# Nanobody replacements at the interface with a repressor

A tryptophan near the C terminus of the target, a repressor protein, was the landmark of this binding site, which also took in another helix and the N-terminal strand. Every gain, loss and unchanged result described here, like every structure, was computed rather than measured.

Target sequence: MSAILTPTKGESLLLHRRRKNLNQIEAAKEYDVHVDKYRDWEADRRLDDQPRRHLGELKPHEVCFLLRRRAGKTQREVAAALGCTRLWVIQMEDGKAPVERLREYWNI

Starting nanobody: QLQLVESGGGLVQAGGSMRLSCAASRNSDIKYMGWHRQAPGKQRELVAKIVIGLTIYADSVKGRFTISRDNTKNTVYLQMNSLKVEDTAVYYCAARTFSSSGTYWGQGTQVTVSS

Predicted starting complex, target first:
């Protein structure tokens, strides 16, 4: 089976900063913009001069993270559906725990 | 309950193209839509699915088939190009929702690829 997910420009910024372990304030400094502008970029609310990061192949935990955000689900909601803690969902989406339960939840 | 209605099947010559459609009866909280197929004497197998914008293909159809979804019409499409005799099967639309643990299935549509 082969899988394809193309991130938006905002999603590419979000994933790039997560790979670097940066918060939005720190990421905004790298672009020399105010954090409010950076937040709008990440959310695809501001499209003018919005940058794109080239991420290569997305990691399994990153795919699960994007799917949850696109579905409009909170980590608390996914945790409830899995019968686990919110912290465990956070760790899986951060790549700090195995993602098999999340992949089962998403049918991927 | 969610109902799925397939259309677009039929007879086509090898090398040809065909497009299947599957309309969902309501705009529900759909997590997954996809296509499975079952050839005579074979088990039903996944062909392609779309999960919140993530597309997944069986290796046997990669590069020849394309799944897409029109959220405004609650409809999923399977564009099938470069068809082979071995693609002959009944094609079933499938969907899953966030609120249900089960899979909803359409009635199936026959695709026959002749040499």

Residues are numbered sequentially along each chain, not by an antibody scheme. At the start, the binder's Lys31 (CDR1), Val51 (CDR2) and Phe98 (CDR3) gathered around that tryptophan, the target's Trp106. CDR2 also paired its backbone with the target's strand at Ser2 and Ile4.

Mutant 1. With Ile52Thr and Leu54Phe, the binder was predicted to hold the target far less firmly than the starting design did. In the original CDR2, Ile52 lay against the target's Arg70 and Ala71, while Leu54 nestled among the target's Ala3, Ile4, Leu5, Val63, Leu67 and Ile108. The mutant could not be placed reliably. Threonine offers less nonpolar surface and phenylalanine needs more room, so either may have contributed.

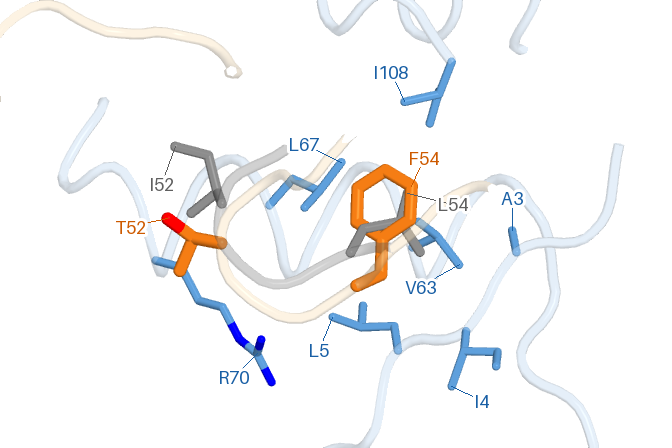
Leu54Phe and Ile52Thr laid onto the earlier pose near the target's Leu5, Leu67, Arg70 and Ile108, with old side chains gray, new ones orange and target residues blue. These views use one predicted model apiece and draw its polar contacts as dashes; the text goes by what most predictions agree on, which may be fewer bonds.

Mutant 2. With Ile52Pro, Gly53Asp and Thr55Leu, the modelled complex seemed far more loosely bound. Before these CDR2 replacements, Gly53 only grazed the target and Thr55 hydrogen-bonded to the backbone of the target's Ile4. No dependable binding geometry emerged afterwards. Proline may have cost the loop some of Ile52's helix contact, but this mutant could not separate the three effects.

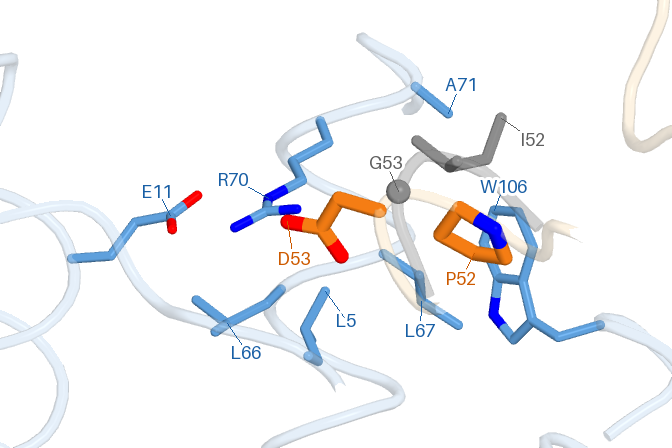
Ile52Pro and Gly53Asp laid onto the earlier pose near the target's Leu67, Arg70, Ala71 and Trp106.

Mutant 3. With Phe98Gln in place, predicted binding was much weaker than for the running best. The CDR3 phenylalanine had rested against the target's Lys73, Tyr105 and Trp106, and the mutant had no convincing placement. A flexible, polar glutamine was probably a poor substitute for a flat ring beside two aromatic side chains.

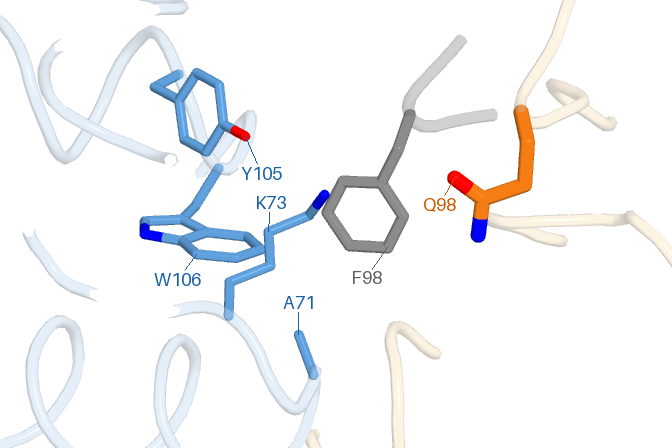
Phe98Gln beside the target's Ala71, Lys73, Tyr105 and Trp106.

Mutant 4. With Tyr57Gln and Phe98Asp, the binder was expected to grip the target much less firmly. Tyr57 in CDR2 had made a backbone hydrogen bond with the target's Ser2, which glutamine could in principle keep, but the new contacts could not be established. Losing the binder's Phe98 ring was the likelier cause, given mutant 3, and a negative charge near the target's Lys73 brought no evident rescue.

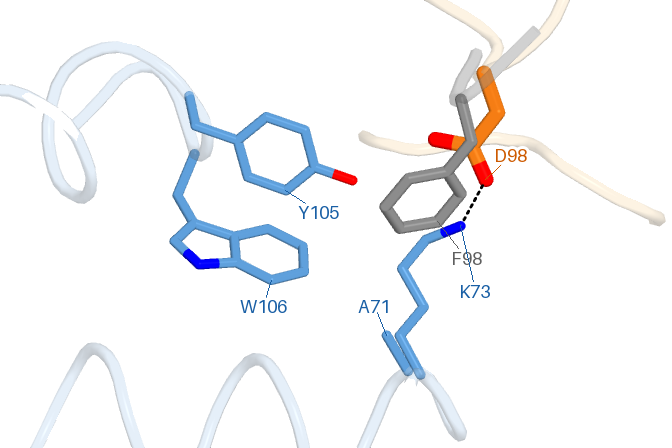
Phe98Asp beside the target's Ala71, Lys73, Tyr105 and Trp106.

Mutant 5. With Thr55Ile, the computed complex seemed more tightly bound. This CDR2 position kept its backbone pairing with the target's Ile4 but gave up the threonine side chain's hydrogen bond. The binder's Tyr57 now leaned on that same isoleucine, while Leu54 lost touch with the target's Val63. More nonpolar surroundings for the target's Ile4 may have outweighed the missing bond. The mutant became the running best.

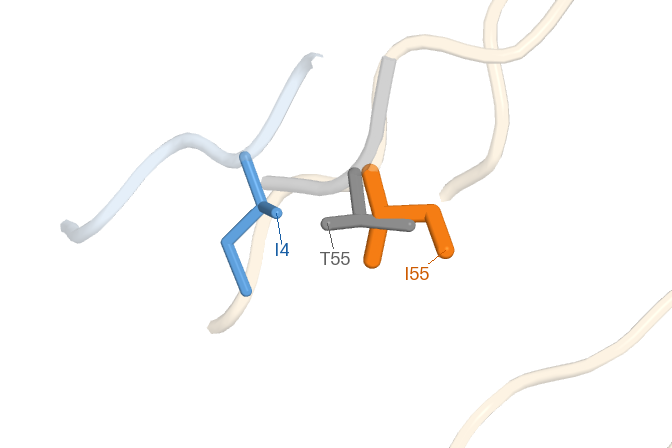
Thr55Ile next to the target's Ile4.

Mutant 6. With Tyr32Phe and Ile55Leu in place, predicted binding was stronger than for the running best. The CDR1 ring still lay against the target's Asn107, and Leu55 preserved the backbone bond to the target's Ile4. The binder's Leu54 regained the target's Val63, and its Phe98 reached the target's Ala71. Meanwhile, its Ile56 drew away from the target's Met1 and Ala3, and its Arg96 from the target's Asn107. These mixed shifts singled out neither replacement, and both were carried forward.

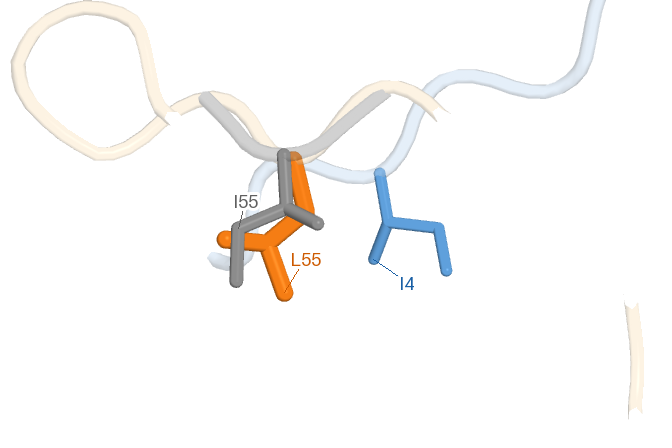
Ile55Leu next to the target's Ile4.

Mutant 7. With Ile52Pro, the binder was predicted to hold the target far less firmly. In the running best, Ile52 touched the target's Arg70, Ala71 and Trp106, whereas the proline mutant found no trustworthy fit. Proline has a shorter reach and constrains the backbone, either of which could have spoiled the seating of CDR2. This replacement alone may have been enough to account for mutant 2.

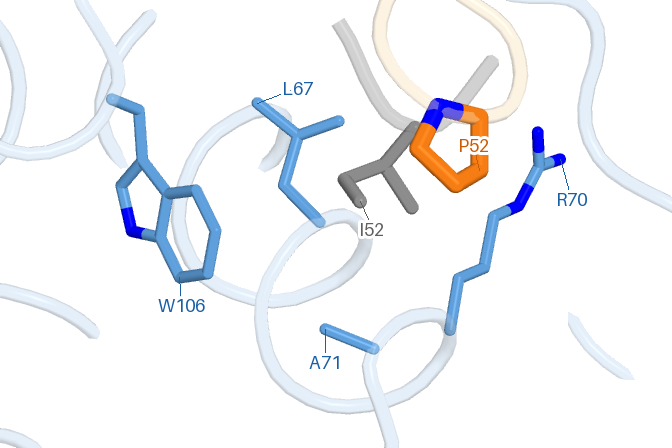
Ile52Pro among the target's Leu67, Arg70, Ala71 and Trp106.

Mutant 8. With Gly53Asp, Arg96Gln and Gly102Ser, the modelled complex seemed more tightly bound. Where glycine had only brushed the surface, the binder's Asp53 lay against the target's Arg70 and formed a salt bridge with it. The binder also gained contacts from Lys31 to the target's Tyr105 and from Ile52 to the target's Leu67, plus a hydrogen bond from Lys49 to the target's Asn107. In CDR3, Arg96 had been marginal to the interface, and neither Gln96 nor Ser102 made lasting contact. The charge pair was thus the most plausible explanation, though it was never tested alone. All three replacements entered the running best.

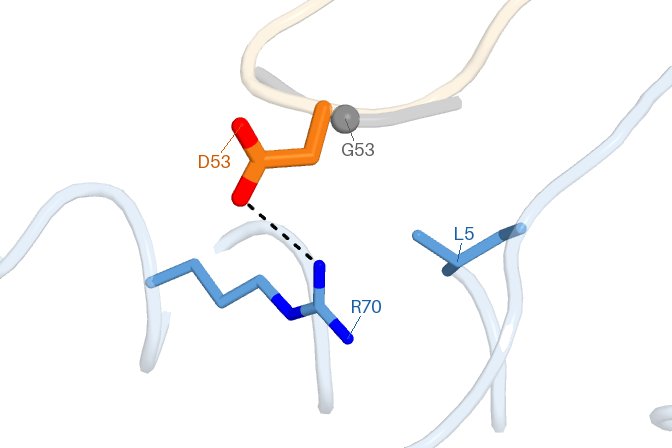
Gly53Asp beside the target's Leu5 and Arg70.

Mutant 9. With Leu54Phe and Leu55Val in place, computed binding was much weaker than for the running best. The binder's Phe54 occupied the same hydrophobic patch as leucine, but touched the target's Val63 instead of Leu67. Val55 retained the backbone bond to the target's Ile4. So modest a change in contacts did not readily explain the large loss. The rigid ring may have fitted poorly, consistent with mutant 1, although valine could also have contributed.

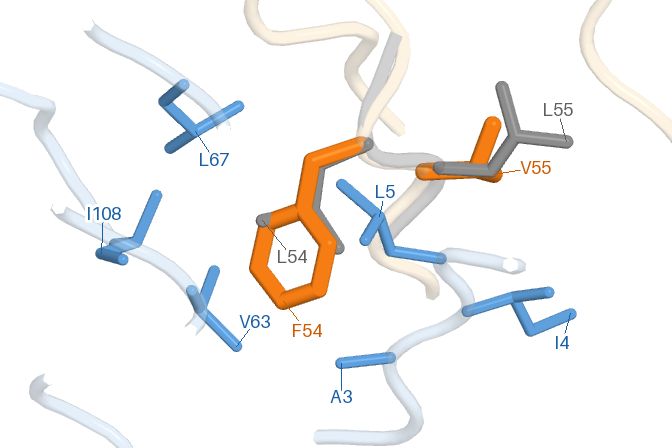
Leu54Phe and Leu55Val with the target's Ile4, Val63, Leu67 and Ile108.

Mutant 10. With Tyr57Phe, the binder was expected to hold the target about as firmly as before. The backbone bond to the target's Ser2 survived, while contact with the target's Ile4 lapsed. Neither that contact nor the tyrosine hydroxyl appeared essential in this design. The running best kept Tyr57.

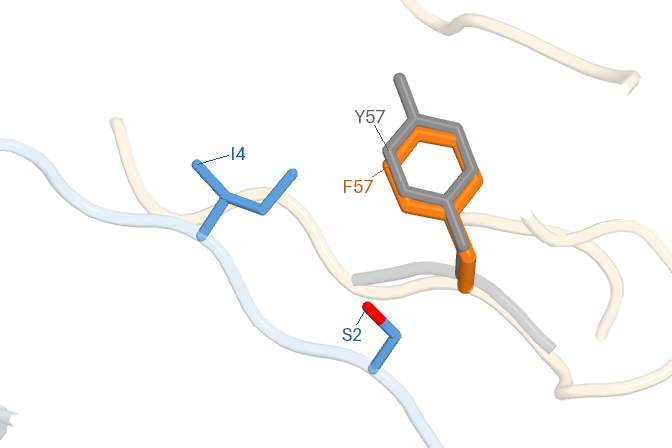
Tyr57Phe beside the target's Ser2 and Ile4.

Mutant 11. With Ile52Lys and Tyr57Leu, the predicted complex seemed far more loosely bound. Lys52 still reached the target's Leu67 and Ala71 but no longer its Arg70 or Trp106. Leu57 stayed bonded to the backbone of the target's Ser2 but left its Ile4. New contacts from the binder's Ile56 and Ala58 to the target's Met1 did not compensate. A positive charge near the target's Arg70 was plausibly unfavorable, though the loss of the ring at binder position 57 may also have mattered.

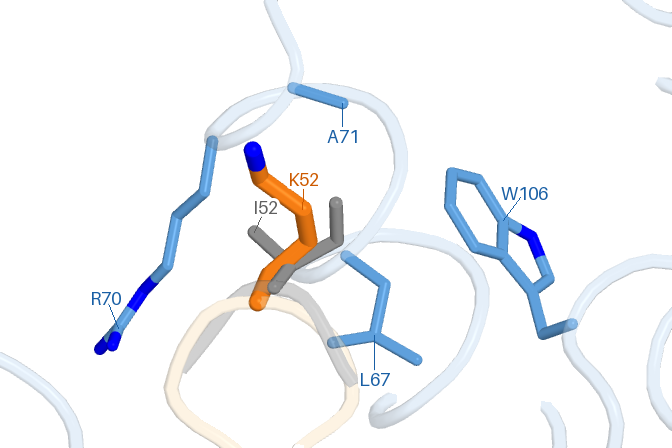
Ile52Lys among the target's Leu67, Arg70, Ala71 and Trp106.

Mutant 12. With Lys49His in place, modelled binding was weaker than for the running best. The CDR2 lysine had hydrogen-bonded to both the backbone and the side chain of the target's Asn107, whereas histidine made no persistent contact. The shorter, stiffer side chain probably could not bring a hydrogen-bond donor close enough to the target's tail.

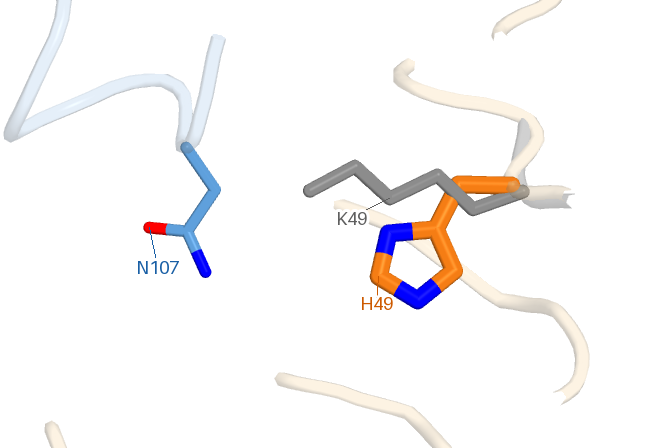
Lys49His near the target's Asn107.

Mutant 13. With Ile52Pro and Ser102Gly, the binder was predicted to hold the target much less firmly. Pro52 kept contact with the target's Ala71 and Trp106 but lost its Leu67 and Arg70, while the binder's Ile56 picked up the target's Met1. Binder position 102 had no stable contact in either form. Together with mutant 7, this pointed to proline covering the helix less well than isoleucine.

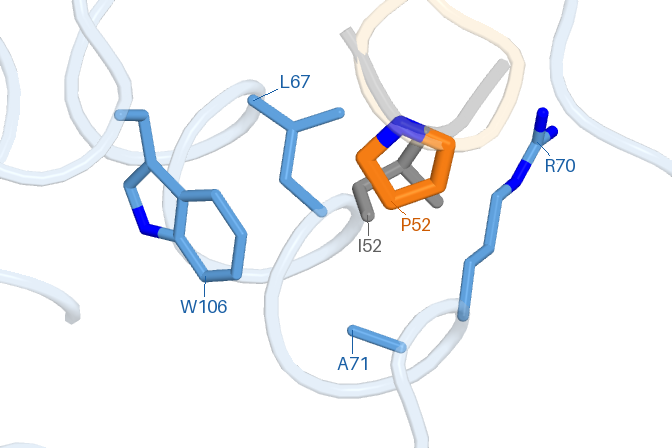
Ile52Pro with the target's Leu67, Arg70, Ala71 and Trp106.

Mutant 14. With Val51Pro and Leu55Ile, the computed complex seemed far more loosely bound. Val51 had spanned the target's Trp106 and Ile108, but proline reached only the latter. Ile55 kept the backbone bond to the target's Ile4, although the binder's Tyr57 slipped off that residue. Added contacts from the binder's Lys49 and Ile56 did not offset the losses. Isoleucine at position 55 had been accommodated in mutant 5, making proline the stronger suspect.

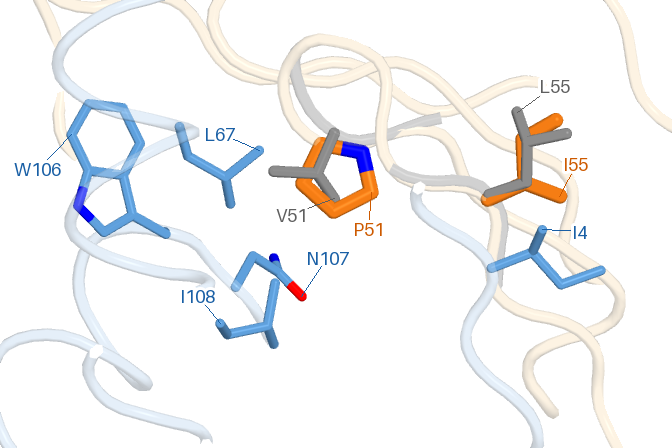
Val51Pro and Leu55Ile with the target's Ile4, Trp106, Asn107 and Ile108.

Mutant 15. With Asp53Phe, Leu54Phe and Ile56Thr in place, predicted binding was far weaker than for the running best. No reliable arrangement of the complex was found. The replacements removed the charge partner of the target's Arg70, enlarged the side chain in the hydrophobic patch, and put a polar group where Ile56 had met the target's Ile108. Any of these could have been responsible.

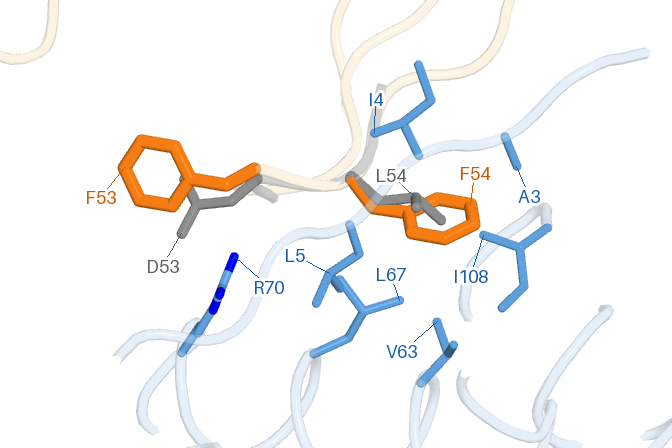
Leu54Phe and Asp53Phe with the target's Leu5, Leu67, Arg70 and Ile108.

Mutant 16. With Asp53Asn, Leu54Lys and Tyr57Trp, the binder was expected to grip the target far less firmly. Its position was too uncertain to assign contacts. Neutral asparagine could not preserve the salt bridge to the target's Arg70, lysine would bring a charge among Leu54's nonpolar partners, and tryptophan would add bulk beside the target's Ile4. Their separate costs remained unknown.

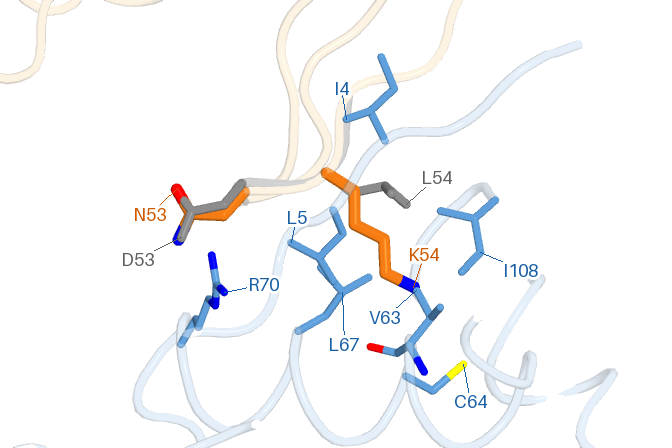
Leu54Lys and Asp53Asn laid onto the earlier pose near the target's Leu5, Val63, Leu67 and Arg70.

The best design overall was mutant 8, which carried Tyr32Phe, Gly53Asp, Thr55Leu, Arg96Gln and Gly102Ser. It was predicted to bind far better than the starting nanobody, and its interface was modelled with confidence.

Final nanobody: QLQLVESGGGLVQAGGSMRLSCAASRNSDIKFMGWHRQAPGKQRELVAKIVIDLLIYADSVKGRFTISRDNTKNTVYLQMNSLKVEDTAVYYCAAQTFSSSSTYWGQGTQVTVSS

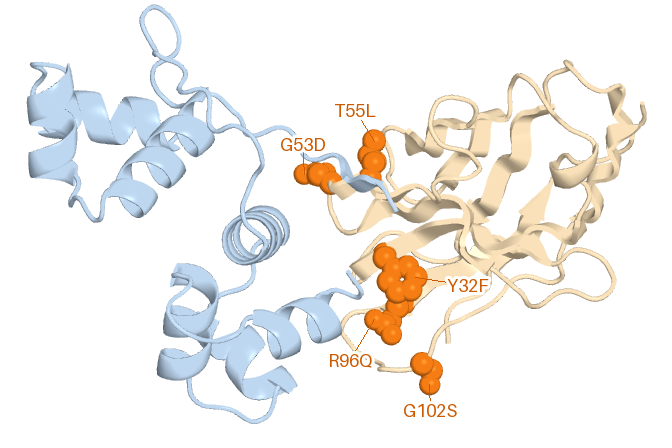
The whole final complex, with the target pale blue, the binder pale orange and the side chains that differ from the start as orange spheres.

The predictions favored a binder whose CDR2 paired with the target's N-terminal strand and set aliphatic side chains against the neighboring surface: Val51 by the target's Trp106, Ile52 on the helix and Leu54 in the hydrophobic patch. Binder positions 55 and 57 supplied the backbone bonds. Position 55 did well with a nonpolar side chain, leucine in the best design, and position 57 accepted tyrosine or phenylalanine.

Around that core, the predictions favored an aromatic Phe98 against the target's Tyr105 and Trp106, a long Lys49 donating hydrogen bonds to the target's Asn107, and probably an acidic Asp53 facing the target's Arg70. They argued directly against proline at binder position 52, glutamine at 98 and histidine at 49. On the weaker evidence of combined replacements, they also discouraged proline at 51, threonine or lysine at 52, phenylalanine or lysine at 54, and aspartate at 98.